The target is nucleoid-associated protein CMG75_01785 from a Marinimicrobia bacterium.

Target sequence: MFGKGNFQNILKQAKNVQKKIEETQAELEKLVLIGQAGGGMVEAKINGKYELLSLKIDPDLLGDDIEMIEDLVVAAVNQGVKKANKASQKKMSSVSGSMMSELGNLNLQSDS

Starting binder: LEELLRGLEPEARAEVEALIREAERFVRENGIPQEAAEQFRDVVARGIERSGGRGIAGRVRRFHRKFFRFHRKKLRAAQ

This is the structural model for those sequences.
Amino acid sequence: MFGKGNFQNILKQAKNVQKKIEETQAELEKLVLIGQAGGGMVEAKINGKYELLSLKIDPDLLGDDIEMIEDLVVAAVNQGVKKANKASQKKMSSVSGSMMSELGNLNLQSDS
Amino acid sequence: LEELLRGLEPEARAEVEALIREAERFVRENGIPQEAAEQFRDVVARGIERSGGRGIAGRVRRFHRKFFRFHRKKLRAAQ
Repeated sequence: MFGKGNFQNILKQAKNVQKKIEETQAELEKLVLIGQAGGGMVEAKINGKYELLSLKIDPDLLGDDIEMIEDLVVAAVNQGVKKANKASQKKMSSVSGSMMSELGNLNLQSDS
Repeated sequence: LEELLRGLEPEARAEVEALIREAERFVRENGIPQEAAEQFRDVVARGIERSGGRGIAGRVRRFHRKFFRFHRKKLRAAQ
């Protein structure tokens, strides 16, 4: 192993991992997950980074029962967050697999 | 939900159960996703938990009307 060439391979792998992380974060931001409550009368859209993108409340719910509306909003958002968490875990598993593959490639290169 | 319904006065329980069955039938007959019927049951359960069952039949009846109006509007827009 000649020191400069080995160092260049480590830097290349670090950049590959960084690129994969950035790509995964961009993919999560583009995901739209929908949580619903009240039989569909409340809808929350949440992305894979847990940002609430929109909230839609059917006007027929508006009236004298604010506590019900509040409960439905919480339920819809929480359902959306659960879906976003599942999507994030799936994406992170793919990144972990890519990182293990990159480590395996480093081992193969150092064999020689 | 079944445990919460058992805690209601008999007349209130009977009316709430009938309203749930009506919502479930409406969902089934109109091809509405079953999640809507499940969410109707969740509203009922949450309502009982908040009020301890007091006035629940009236609250469920009002929500039942809103639920039907909402889905009837959606069905008309799809036609």

All structures and binding changes described here are computed predictions, not measurements.

The K66A variant is predicted to bind worse and is dropped. In helix 4 of the binder, K66 rests against target D60. Alanine removes both reach and positive charge beside that acid, which may explain the loss, but the variant cannot be placed reliably on the target.

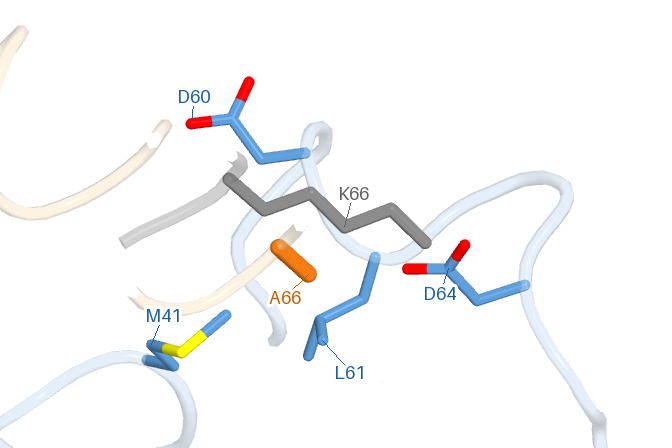
K66A near target D60, L61 and D64, with the old side chain gray, the new one orange and target residues blue. Each close-up shows one of several predicted models, with close polar atoms joined by dashes; the discussion ignores those that don't recur across predictions.

Q39W+R59Y leaves predicted affinity about as it is, so neither mutation is kept. In binder helix 3, Q39 hydrogen-bonds to the backbone of target Q36, G39 and G40; tryptophan gives up those bonds and lies against target Q36, A37, G38 and Q79. Binder position 59 trades a salt bridge with target D65 for packing on M68 and a hydrogen bond to D71. Gains and losses may cancel.

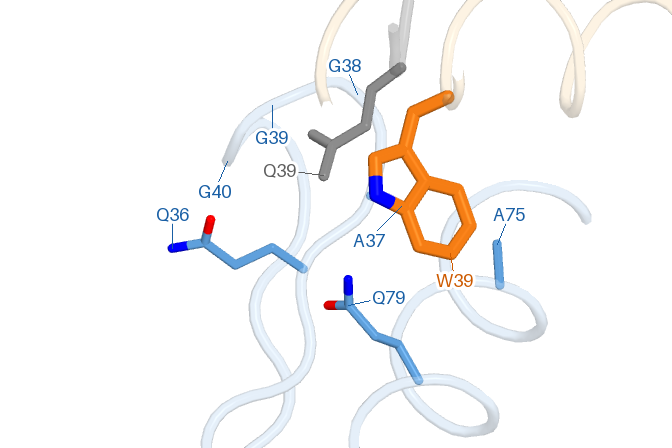
Q39W beside target Q36 through G40 and Q79.

F63I+F70W underperforms the running best in the prediction. Binder F63 contacts target G38, L61 and M68, while F70 covers target G40, M41 and D58. Shrinking one side chain and enlarging the other may spoil the fit, although the new arrangement is uncertain and neither mutation can be blamed alone.

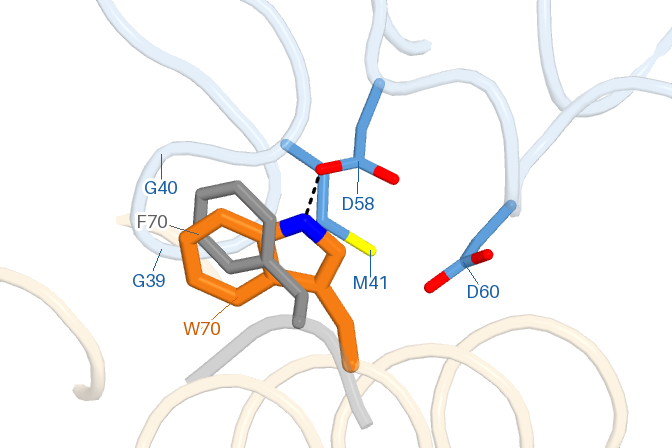
F70W near target G40, M41 and D58.

A37L+K73R is modelled as a probably neutral change and is left behind. Binder position 37 makes no lasting target contact with either side chain. Arginine at 73 keeps the lysine's salt bridge to target D60 and adds one to D58, with no evident benefit to the pair.

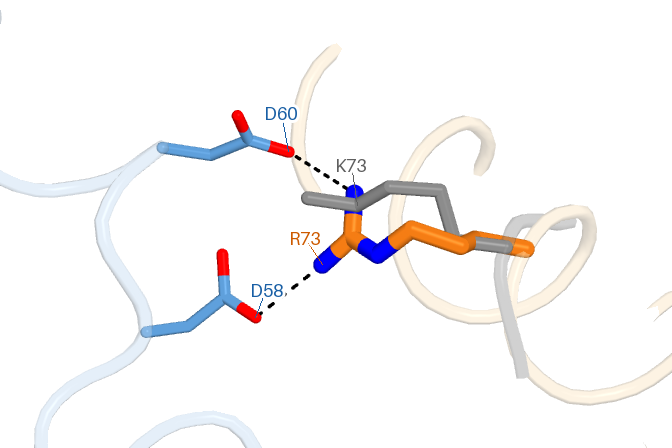
K73R beside target D58 and D60.

With R69L, binding is expected to be on par with the running best, which stays unchanged. Leucine loses the arginine's packing and salt bridge with target D60. Meanwhile, binder K66 bonds to the D60 backbone, and binder R46 and R50 reach target V74 and E70, respectively. The lost bridge appears dispensable or compensated.

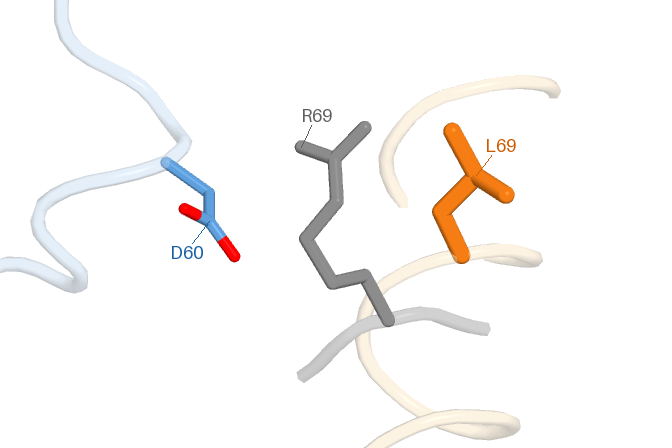
R69L near target D60.

As a result of Q39L, predicted affinity decreases. Leucine is close to glutamine in size but lacks the amide that bonds to the backbone of target Q36, G39 and G40. No dependable pose emerges. Since the tryptophan-containing pair is tolerated, a cautious reading is that losing these bonds is costly unless other contacts replace them.

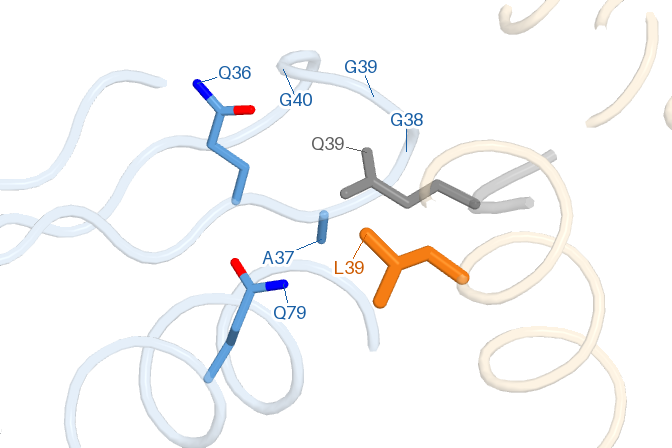
Q39L beside target Q36, G39 and G40.

The R46N+F70Y variant brings no real gain or loss in predicted binding and is set aside. Binder R46 leans on target D71, which the shorter asparagine only grazes. Tyrosine at binder position 70 preserves the ring's contacts with target G40, M41 and D58 and adds a hydrogen bond to the G40 backbone, suggesting room for a hydroxyl.

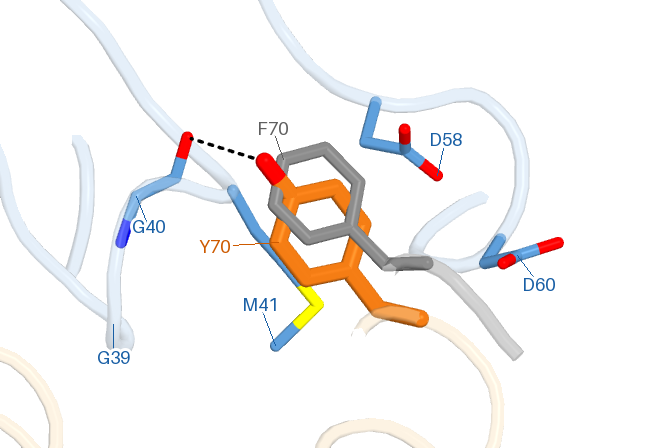
F70Y near target G40, M41 and D58.

R46K+G47M improves predicted affinity and becomes the running best. In binder helix 3, K46 retains contact with target D71 and adds V74. Where glycine had no steady contact, M47 reaches target M68 and D71. Fuller coverage of this target helix plausibly helps, though the mutations are not separated. Other contacts shift too: binder R50 gains a salt bridge to target E70, while binder R59 loses its bridge to D65.

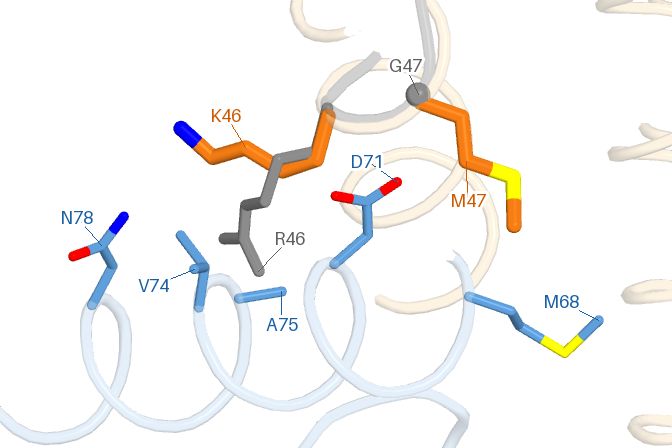
R46K+G47M near target M68, D71 and V74, with the old binder overlaid on the new pose.

R50A+F63G is predicted to fall far short of the running best. Binder R50 pairs with target E70 and D71, and F63 sits against the hydrophobic target residues M41, M68 and L72. The variant has no trustworthy placement, but stripping away both charge pairing and a large nonpolar ring is a plausible cause.

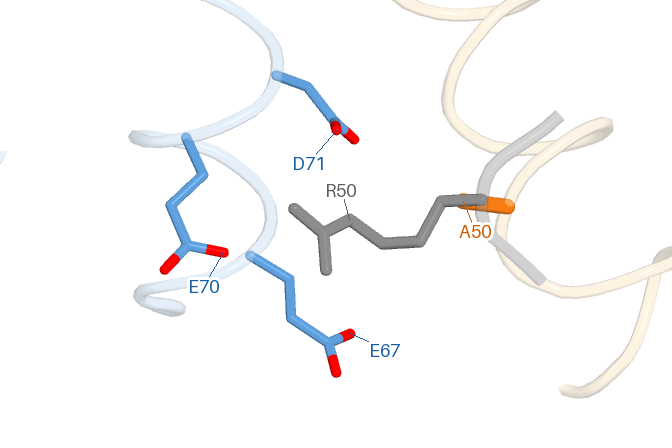
R50A beside target E67, E70 and D71.

Q39I+F67V is probably a much worse binder, according to the prediction. Binder Q39 bonds to the backbone of target G39, and F67 lies over target G38 and M41. Isoleucine cannot make that side-chain bond, and valine has less reach than a ring. Either could matter, and the resulting pose is too uncertain to tell.

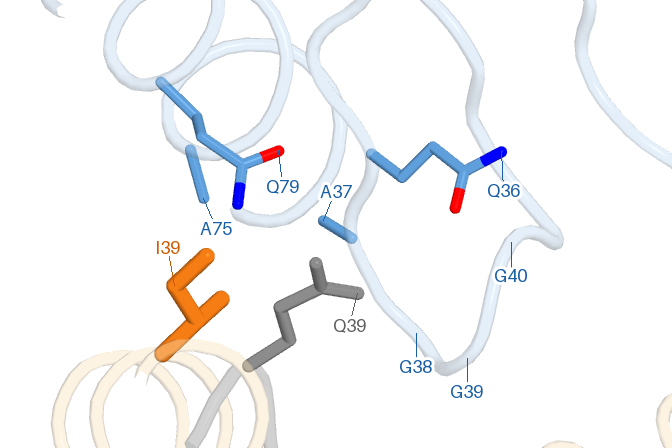
Q39I near target Q36, A37 and G39.

With A36T+H71L, the design is expected to bind better than the running best, and both mutations carry forward. Binder T36 rests on target G39, which alanine only brushed. L71 abandons the histidine's contacts with target G38 and G39, while binder K74 gains a bond to the G39 backbone. Binder E35 also picks up a hydrogen bond to target Q79 and a salt bridge to K83, so the benefit may be partly indirect.

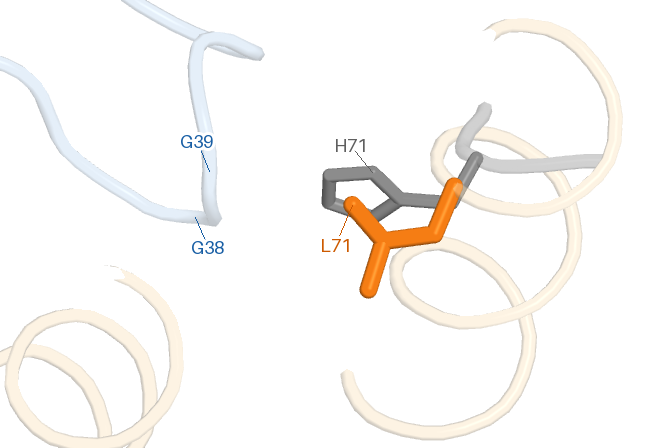
H71L near target G38 and G39.

When K66A is made in this new background, predicted affinity holds, and the lysine stays. Alanine loses a bond to the target D60 backbone and a salt bridge to D64, but binder R69 now pairs with D64. That backup may explain why a mutation that hurts the starting design is tolerated here.

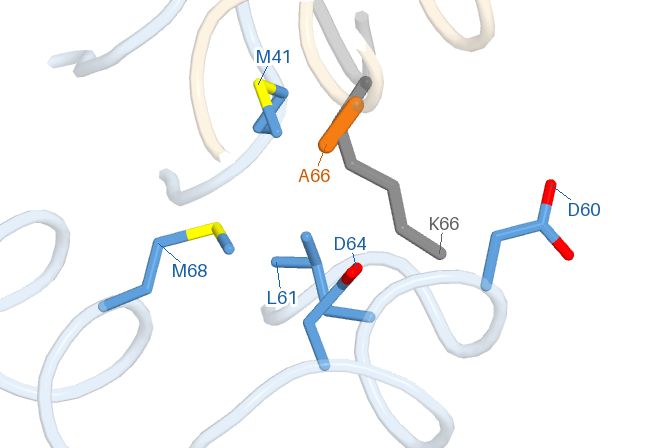
K66A near target D60, D64 and M68.

The F67Y variant is predicted to bind far worse and is discarded. Both rings sit on target G38, and the contacts do not explain the drop. One possibility is that a polar hydroxyl is costly to bury beside this target loop.

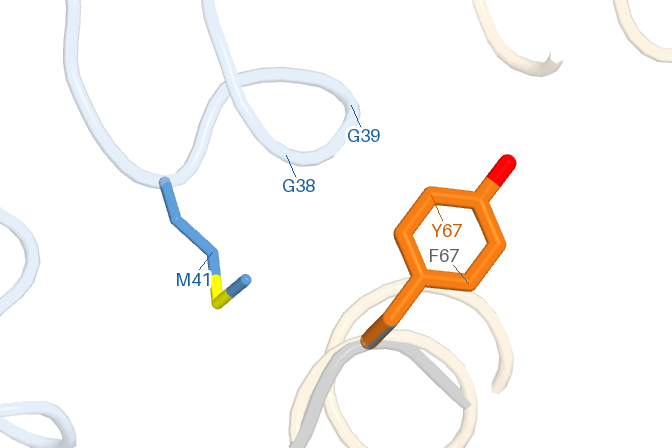
F67Y beside target G38, G39 and M41.

R62K+K66N sharply weakens predicted affinity. Binder position 62 exchanges its salt bridge with target D65 for a bond to the G63 backbone. N66 hydrogen-bonds to target D64 but loses the lysine's salt bridge there and its bond to D60. Giving up charge pairing at both positions may be too much for this acidic stretch, though binder E35 and V43 also lose contact with target K83 and L72, respectively.

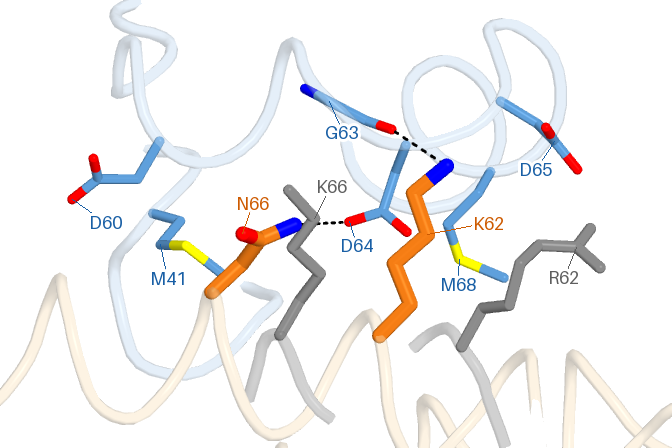
R62K+K66N near target D60, G63, D64 and D65.

K46V outperforms the running best in the prediction and is carried forward. Valine keeps the lysine's contacts with target D71 and V74 and adds A75. A compact nonpolar side chain seems to suit the small hydrophobic patch on this helix, even though binder M47 slips away from target M68.

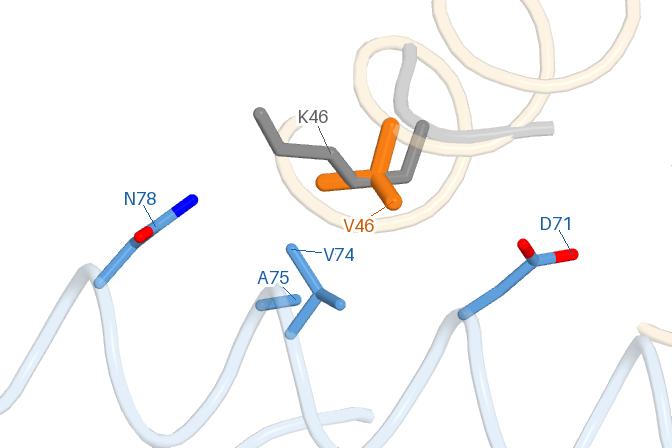
K46V beside target D71, V74 and A75.

F67Y+F70I is modelled as probably a much poorer binder. Binder Y67 touches target G38 and M41, while I70 keeps M41 but exchanges G40 and D58 for D60. Binder F63 and K66 both lose target M68. Because F67Y alone is already damaging, this result says little about isoleucine at 70.

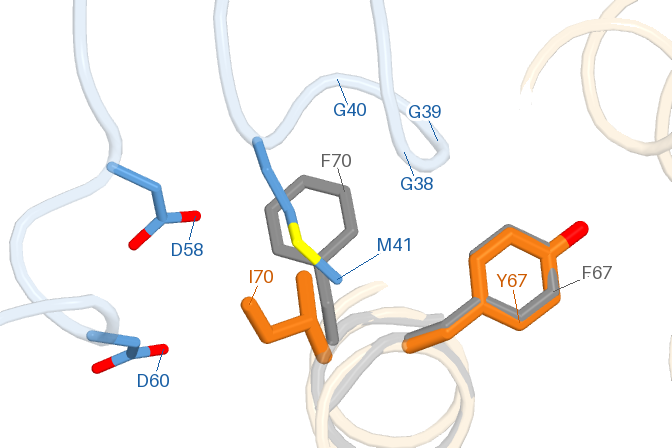
F67Y+F70I near target G38, G40, M41, D58 and D60.

The best design overall carries A36T+R46V+G47M+H71L. It is predicted to bind far better than the start, and its interface is modelled with confidence.

Final binder: LEELLRGLEPEARAEVEALIREAERFVRENGIPQETAEQFRDVVAVMIERSGGRGIAGRVRRFHRKFFRFLRKKLRAAQ

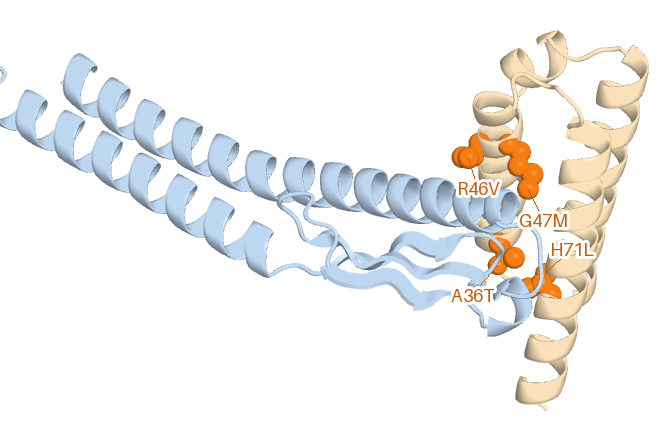
The final complex, with the target pale blue, the binder pale orange and side chains that differ from the start as orange spheres.

Against this target, the predictions favor a binder that covers the G38 to M41 loop and the helix bearing M68 through A75, with positive charges toward the surrounding acids. On the loop, they favor glutamine at binder position 39 for backbone hydrogen bonding and phenylalanine at 67 and 70, with tyrosine apparently tolerated at 70. Binder F63 spans the loop and helix. T36 and L71 are favored as a pair, accompanied by polar contacts from binder E35 and K74. Along the target helix, nonpolar binder residues fit: V43, the individually beneficial V46, and M47, whose own contribution is not isolated.

Around this core, binder R50 and R59 meet the acids of the target helix, R62 pairs with target D65, and K73 pairs with target D58 and D60. Binder R69 looks replaceable in the starting design, and the need for K66 depends on the background. The predictions most clearly disfavor tyrosine at binder position 67, and they also argue against leucine at 39. On the less direct evidence of paired mutations, they discourage shrinking F63 or F67, removing the charge at 50, or giving up the salt bridges at 62 and 66 together.